# Varying an antibody Fv against a Tlp homolog

The starting design is an antibody Fv lying across the helices of a Tlp homolog from Bacillota. All structures and binding effects described here are model predictions, not experimental findings.

Target sequence: MAKPDNRADNEVHLQNHIDHTLANLREAEDYLDDHADEIPSDEKQAIEAKNDRRKSSINAFIAEKKDEARR

Starting design: VH: EVQLVQSGAEVKKPGSSVKVSCKASGGIFSYLAISWVRQAPGQGLEWMGVIRISRGTINYAQKFQGRVTITADESTSTAYMELSSLRSEDTAVYYCARQYASAQYDFGFIYWGQGTLVTVSS VL: NFMLTQPHSVSESPGKTVTISCTRSSGSIGDYEVQWYQQRPGSAPTTVIYDNDWRPSGVPDRFSGSIDSSSNSASLTISGLKTEDEADYYCQSAEIDKNLVVFGGGTKLTVL

Predicted structure:
């Protein structure tokens, strides 16, 4: 047998992470867009901070996925 | 101001059922995900399941599949957990808990109910 | 399908620093966020760390969380220990594709 293709497994894993994080981000953005005035201010601020972290994570996963594909 | 207020303590006989309520305030109830977590005396925390109200989805931990039913009533902003075929080992404090916002792939809890003691004894 | 392993108990003197570990048995600790809960006797849990290292409002900055990919673990660190920190501490994570939410077994912190 040829050597295992761990790069394909890593790419699928990274893509699942990207997809899940994007889904969470979109859901939270829709909530904020539709209901910001109805959400307690502490919760709103926490959701916004979490969304900033989600955006950073997506960029990092995309960069790691590109590195895995080139190898 | 976010609050999760649970129904009072219950004493039940083996073989019966219990239904615990969790009234949520703060945020938009239809956008919440409410989990149920239990803790037997002297033991750790054990996740039972979640309802994601806006998505209309319910997921149960495999251990409780077939005995637990989680529901929600949007008109009263209240989630319910019903556990059937009670045994003495179901004696525990039952908590409801929720996330900052409903997110399909996020299972962290930030807000907790006060707990409901359910005692199963003959 | 995975477990989170914590020490059963830890102890340390007031003013010192303690670290509580949380080791994941399968899958990567870094793939899903880790939460830490504090539970004082007779009380509901409260969240002291969310998203690996985020402190909710009202949690003192002497509480910190971290992830270590090489040991496949998360850690809760409490510096400047106070007697009110004496409690049980639980880590929690998930396996989202399997709808699994898992708590660690809990760690009793004693402040001597």
């Amino acid at each position: 047998m040829a050597k295992p293709d761990n790069r394909a497994d890593n790419e699928v894993h990274l893509q699942n992470h990207i997809d899940h994080t994007l889904a969470n981000l979109r859901e939270a953005e829709d909530y904020l867009d539709d209901h910001a005035d109805e959400i307690p201010s502490d919760e709103k601020q926490a959701i916004e901070a979490k969304n900033d972290r989600r955006k950073s994570s997506i960029n990092a996963f995309i960069a790691e996925k590109k590195d895995e594909a080139r190898r | 101001e976010v609050q999760l207020v649970q129904s009072g303590a219950e004493v039940k006989k083996p073989g019966s059922s219990v239904k615990v309520s969790c009234k949520a305030s703060g945020g938009i109830f239809s956008y919440l995900a409410i989990s149920w977590v239990r803790q037997a005396p002297g033991q750790g925390l054990e996740w039972m399941g979640v309802i994601r109200i806006s998505r209309g989805t319910i997921n149960y931990a495999q251990k409780f599949q077939g005995r637990v039913t989680i529901t929600a009533d949007e008109s009263t902003s209240t989630a319910y957990m019903e556990l059937s075929s009670l045994r003495s080992e179901d004696t525990a404090v039952y908590y409801c808990a929720r996330q900052y916002a409903s997110a399909q792939y996020d299972f962290g809890f930030i807000y907790w109910g006060q707990g409901t003691l359910v005692t199963v004894s003959s | 399908n995975f477990m989170l392993t914590q020490p059963h108990s830890v102890s340390e003197s007031p003013g010192k620093t303690v670290t509580i570990s949380c080791t994941r048995s399968s899958g990567s600790i870094g793939d899903y966020e880790v939460q830490w809960y504090q539970q004082r006797p007779g009380s509901a849990p409260t969240t002291v760390i969310y998203d690996n290292d985020w402190r909710p409002s009202g949690v003192p900055d002497r509480f910190s969380g971290s992830i270590d990919s090489s040991s496949n673990s998360a850690s809760l660190t409490i510096s400047g220990l106070k007697t009110e920190d004496e409690a049980d501490y639980y880590c929690q994570s998930a396996e989202i594709d399997k709808n699994l939410v898992v708590f660690g077994g809990g760690t009793k912190l004693t402040v001597l």

Binder residues are marked HC (heavy chain) or LC (light chain) and numbered sequentially along each chain; unmarked residues belong to the target.

CDR-H3 occupies the middle of the site, hydrogen bonding through its backbone to N24 and E27. CDR-H1 rests against target Y31 and H35, while CDR-L1 reaches H13 and H17. Salt bridges join HC R55 to E27, HC R98 to E43, HC D106 to R54, and LC D51 to K50 and R53. Each design is built from and compared with the reference, the best design so far.

## Design 1: HC Y31T, HC R98H, HC A103T

HC Y31 lies against target Y31 and hydrogen bonds to H35, HC R98 pairs with E43, and HC A103 grazes N24, E27 and R54. Given these mutations, the model expects greatly diminished binding. No reliable pose emerges, though losing both aromatic packing and a salt bridge is a plausible cause.

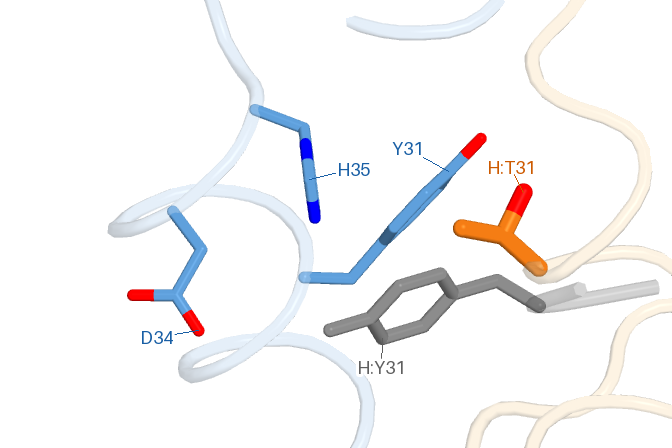
HC Y31T overlaid on the reference pose near target Y31, D34 and H35, with the old side chain gray, the new orange and target residues blue. In every panel, a dashed line is a polar contact in that particular model; the text counts only contacts that most of the models share.

## Design 2: HC S54Y, HC R98Y, HC A103H

HC S54 has no stable contact, HC R98 bridges to E43, and HC A103 skims the target. The predicted outcome is a loss. The complex cannot be placed confidently; the missing charge or the added bulk could be responsible.

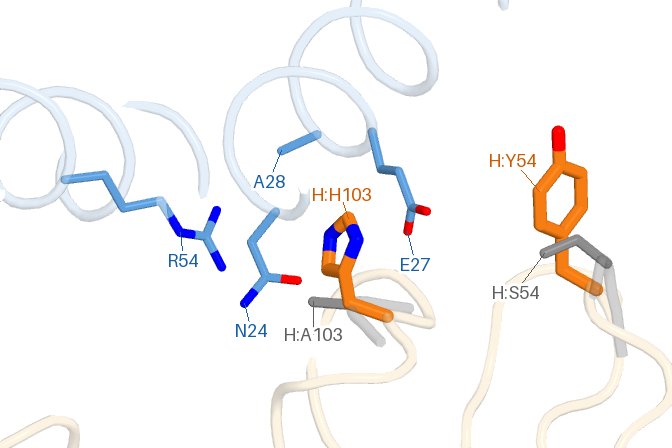
HC A103H and HC S54Y with target N24, E27, A28 and R54.

## Design 3: HC Y100F

HC Y100 rests on A46. With phenylalanine here, the interaction is predicted to be essentially unaffected, and the reference stays. The new ring meets A46 and I47, suggesting that the hydroxyl is dispensable in this setting.

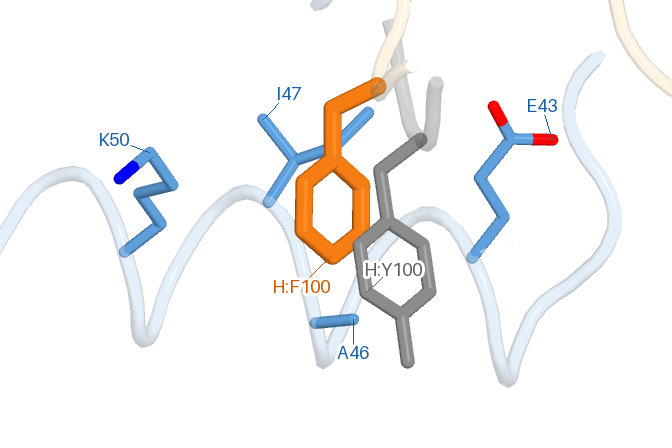
HC Y100F with target E43, A46, I47 and K50.

## Design 4: HC Y100K

Lysine now replaces the same ring beside A46. Predicted affinity decreases. The pose is uncertain, but the contrast with phenylalanine suggests that this patch prefers an aromatic ring to a flexible, positively charged chain.

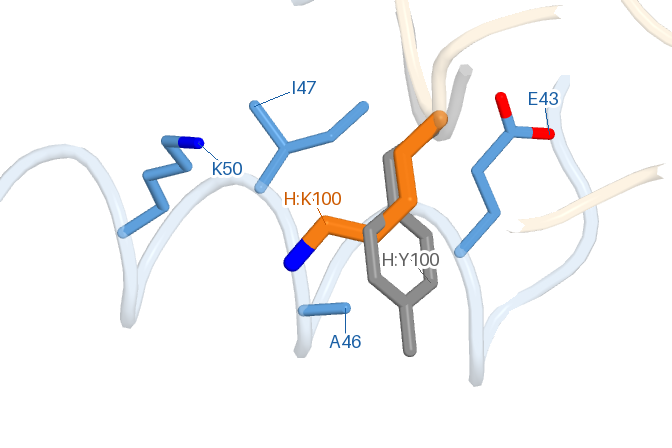
HC Y100K with target E43, A46, I47 and K50.

## Design 5: HC S102A, LC E95D

HC S102 only brushes E27, and LC E95 has no steady partner. In the model this design far outperforms the reference, so both mutations are carried forward. HC A102 nestles against E27 and target Y31, while LC D95 remains unengaged. A methyl group probably suits this snug site better than a hydroxyl, although neither mutation is tested alone.

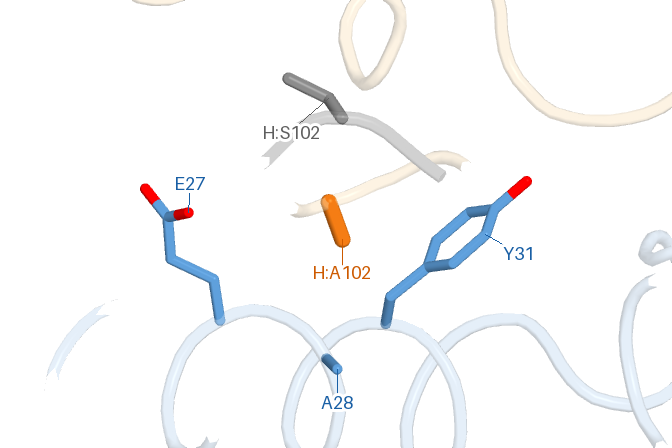
HC S102A with target E27, A28 and Y31.

## Design 6: HC A102S, HC A103P, LC A94G

HC A102 contacts E27 and target Y31, HC A103 makes only glancing contacts, and LC A94 makes no lasting one. When these mutations enter the binder, predicted affinity falls sharply. Serine gives up the alanine's packing. Proline meets N24, but backbone hydrogen bonds from HC A101 to E43 and HC Q104 to N24 disappear, suggesting a distorted loop.

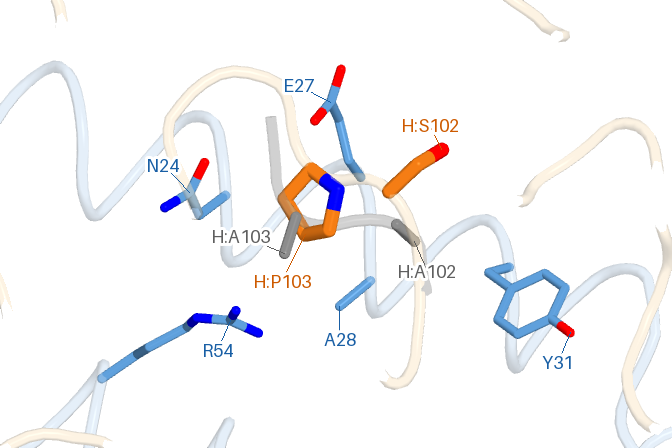
HC A102S and HC A103P with target N24, E27 and Y31.

## Design 7: HC G26V, HC Y111R, LC W54Y

HC G26 grazes P40, HC Y111 grazes E43, and LC W54 covers A46 and R53. The model expects much weaker binding from this combination. Valine reaches P40, arginine pairs with D42, and tyrosine trades R53 for A49. These contacts apparently cannot offset losses elsewhere, including backbone hydrogen bonds from HC I28 to target Y31 and HC A101 to E43.

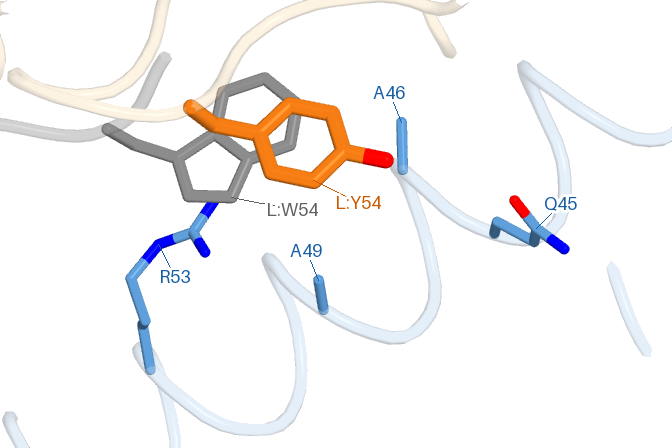
LC W54Y with target Q45, A46, A49 and R53.

## Design 8: HC G26L, LC D31Y

HC G26 sits at the edge of P40, while LC D31 touches H17 and bonds to it through the backbone. The computed result is a loss. Tyrosine keeps H17 and adds L14, F61 and E64. However, leucine takes over P40 from HC V2, and HC I28 loses its backbone bond to target Y31. As with valine, replacing this glycine may unsettle CDR-H1.

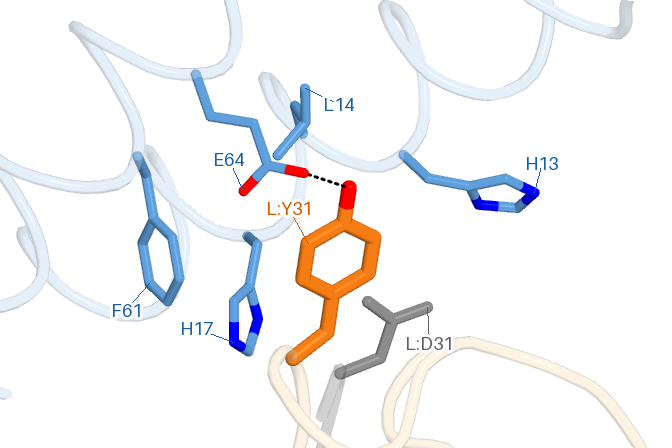
LC D31Y with target L14, H17, F61 and E64.

## Design 9: HC A101N, HC Q104I

HC A101 touches target Y31 and bonds through its backbone to E43; the HC Q104 backbone bonds to N24 and E27. In this variant, the modelled interaction is strongly disfavoured. Isoleucine keeps its backbone bonds, but asparagine loses the one to E43, and HC A102 parts from target Y31. Crowding within the loop is one possible explanation.

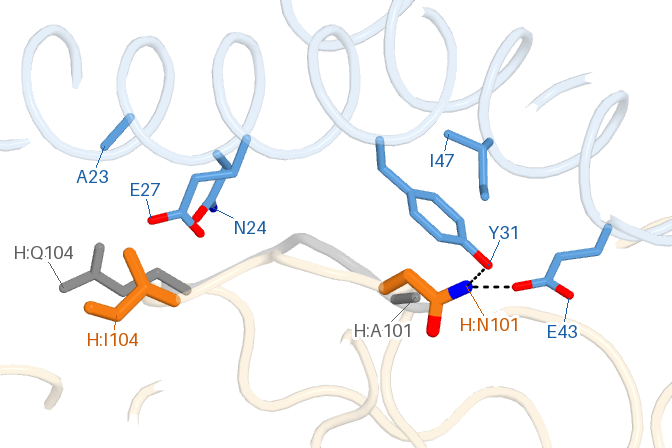
HC A101N and HC Q104I with target N24, E27, Y31 and E43.

## Design 10: HC Q99G

HC Q99 scarcely reaches E43. After mutation to glycine, predicted affinity is maintained, and the reference is unchanged. Glycine makes no steady contact, so the glutamine side chain probably contributes little.

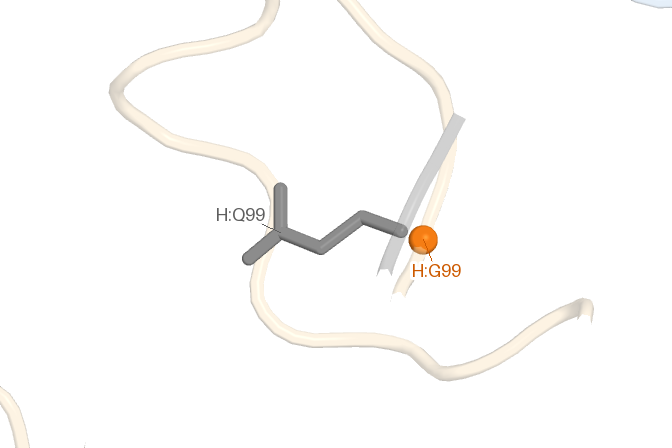
HC Q99G, with no target residue near enough to draw.

## Design 11: HC R55Y, HC A103Y

HC R55 pairs with E27, and HC A103 lightly touches N24, E27 and R54. This design is predicted to underperform the reference by a wide margin. HC Y55 still hydrogen bonds to E27, and HC Y103 presses against A28 and R54. The neutral ring may be a poor substitute for a salt bridge, and the other may crowd the helices.

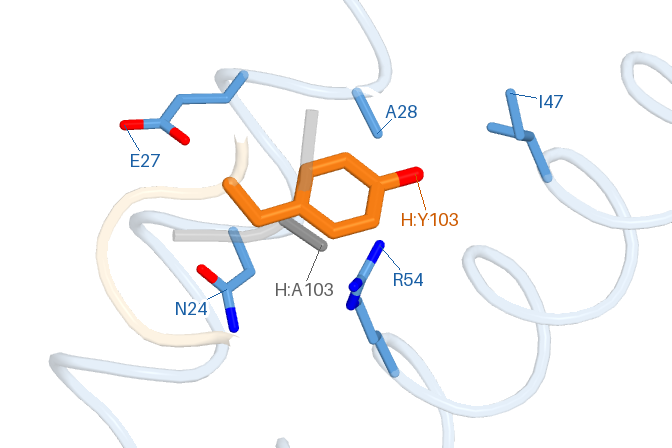
HC A103Y with target N24, E27, A28 and R54.

## Design 12: HC I28P, HC R55G, HC Y100F

HC I28 lies against target Y31, H35 and E38, with a backbone bond to that tyrosine. HC R55 pairs with E27, and HC Y100 contacts E43 and A46. With these mutations in place, computed affinity drops steeply. Proline, which lacks an amide hydrogen, keeps the packing but loses the bond, and glycine abandons E27. Since HC Y100F alone is neutral in design 3, these losses are the likelier causes.

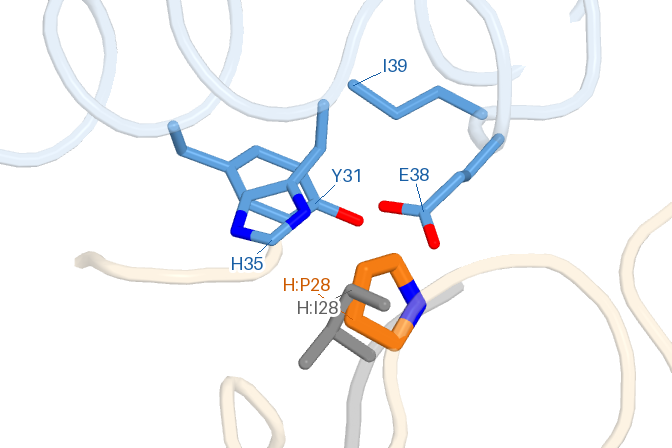
HC I28P with target Y31, H35, E38 and I39.

## Design 13: HC A102S, HC A103L, LC W54L

HC A102 fits against E27 and target Y31, HC A103 skims the surface, and LC W54 covers A46 and R53. Given these replacements, the model expects diminished binding. HC L103 gains contact with N24, E27 and A28, but LC L54 leaves A46, and both HC S102 and HC I28 lose target Y31. The added bulk seems not to repay a looser fit nearby.

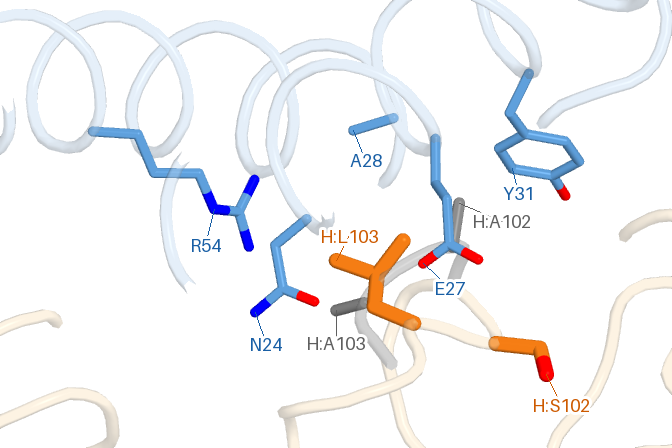
HC A103L and HC A102S with target N24, E27, A28 and Y31.

## Design 14: HC A102V

The only mutation enlarges the alanine lying against E27 and target Y31. The predicted outcome is a large loss. Valine keeps both contacts and adds A28, so contacts alone do not explain the result. The space probably accommodates a methyl group but not a branched side chain.

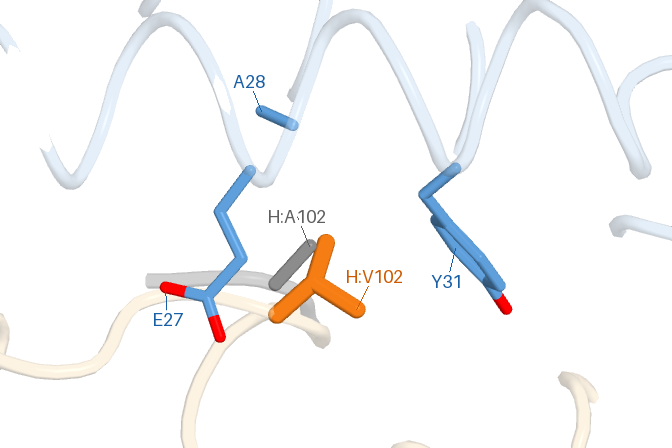
HC A102V with target E27, A28 and Y31.

## Design 15: LC Y50E

LC Y50, a framework residue, has no stable target contact. With glutamate here, the interaction is predicted to be favoured, and this design becomes the reference. LC E50 forms a salt bridge with R53. Placed beside LC D51, it likely improves the charge match to this basic stretch of helix.

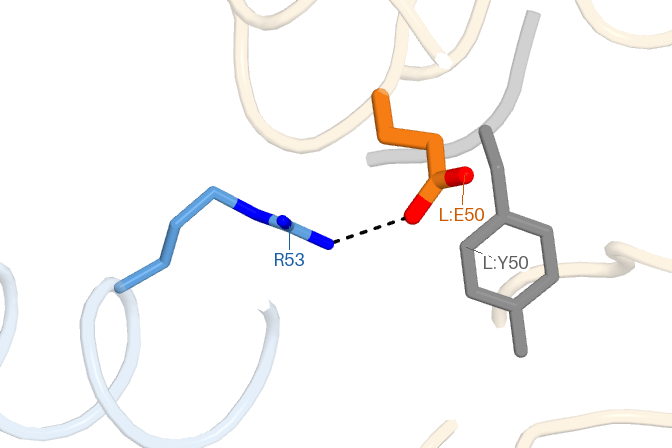
LC Y50E with target R53.

## Design 16: HC D106N, HC Y111K

HC D106 pairs with R54, while HC Y111 brushes E43 and A46. Following these mutations, predicted affinity decreases greatly. There is no dependable pose to inspect, but removing an acid and adding a base plausibly spoils the match to K50, R53 and R54.

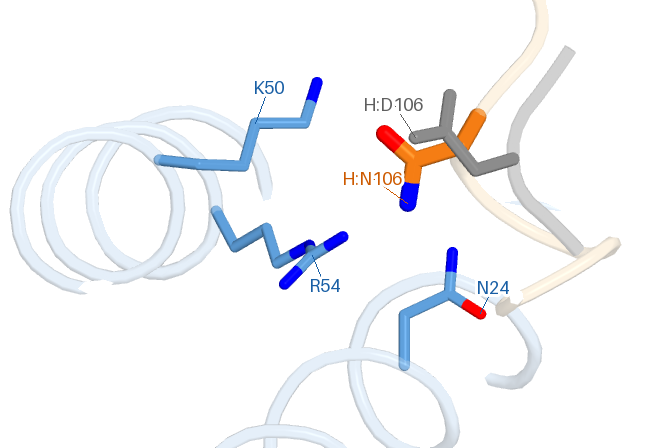
HC D106N overlaid on the reference pose near target N24, K50 and R54.

## Design 17: HC Q99G, LC S28R, LC Y32A

Neither HC Q99 nor LC S28 steadily contacts the target, and LC Y32 leans on H17. In predicted binding this design outperforms the reference, and all three mutations are kept. LC R28 hydrogen bonds to N10 and lies along N10 and H13. LC A32 largely releases H17, which gains a bond to the LC G30 backbone. The arginine's reach and a resettled CDR-L1 may both help, whereas HC Q99G alone is neutral in design 10.

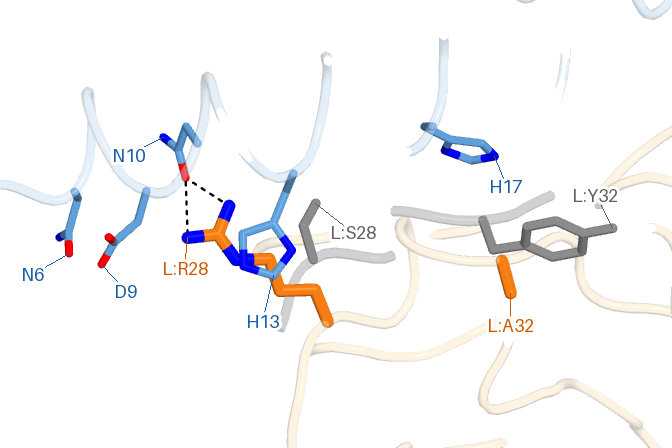
LC S28R and LC Y32A with target N10, H13 and H17.

## Design 18: HC A103V, LC R28S, LC W54E

HC A103 grazes N24, E27 and R54, LC R28 holds N10 and H13, and LC W54 rests on R53. When these mutations are introduced, modelled affinity falls far below the reference. Glutamate gains a salt bridge to R53, but serine releases N10 and H13. Valine meets N24, E27 and A28, while HC A102 loses its E27 contact and backbone bond to A28, perhaps because the loop is pushed outward.

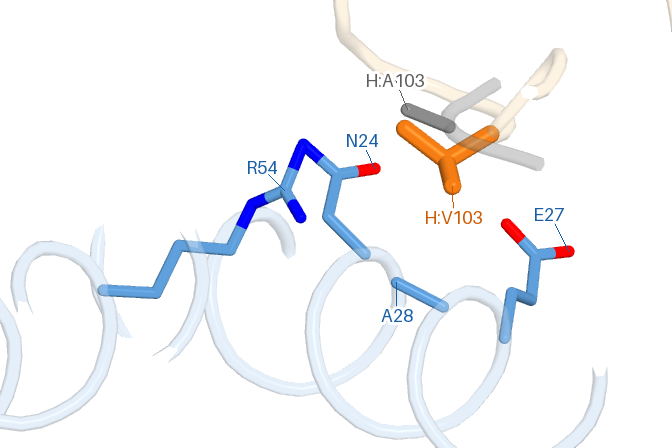
HC A103V with target N24, E27, A28 and R54.

## What the target asks of a binder

Design 17 is the best overall, with a confidently modelled interface and far better predicted binding than the start. It carries HC Q99G, HC S102A, LC S28R, LC Y32A, LC Y50E and LC E95D.

Final design: VH: EVQLVQSGAEVKKPGSSVKVSCKASGGIFSYLAISWVRQAPGQGLEWMGVIRISRGTINYAQKFQGRVTITADESTSTAYMELSSLRSEDTAVYYCARGYAAAQYDFGFIYWGQGTLVTVSS VL: NFMLTQPHSVSESPGKTVTISCTRSSGRIGDAEVQWYQQRPGSAPTTVIEDNDWRPSGVPDRFSGSIDSSSNSASLTISGLKTEDEADYYCQSADIDKNLVVFGGGTKLTVL

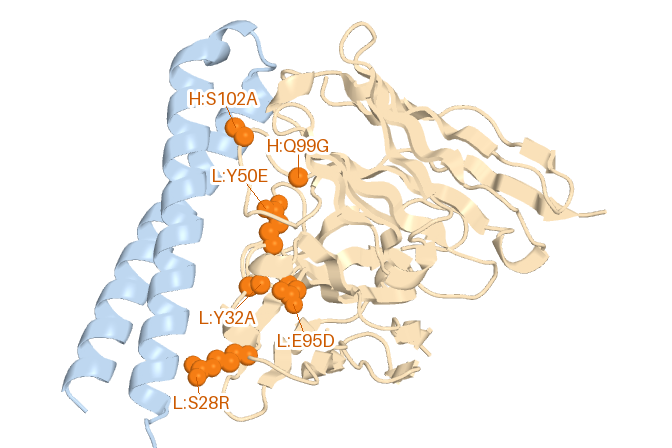
The final complex, with the target pale blue, the binder pale orange and side chains that differ from the start as orange spheres.

The predictions favour a close-fitting CDR-H3, with alanines at HC 101 to 103, backbone bonds to N24, E27 and A28, and an aromatic ring at HC 100 beside A46. The case for alanine is clearest at HC 102. Every replacement at HC 103 also accompanies a predicted loss, though always alongside other mutations.

Around this centre, the model favours complementary charges: arginines at HC 55 and HC 98 for E27 and E43, and acids at HC 106, LC 50 and LC 51 for the patch formed by K50, R53 and R54. At the flanks, the best design keeps HC I28 and HC Y31 against target Y31 and H35, and pairs a long arginine at LC 28 with a small residue at LC 32.

The predictions argue against removing these charges, enlarging the central alanines or replacing HC G26. Extra contacts from a bulkier side chain are a poor trade when neighbouring packing and backbone hydrogen bonds give way.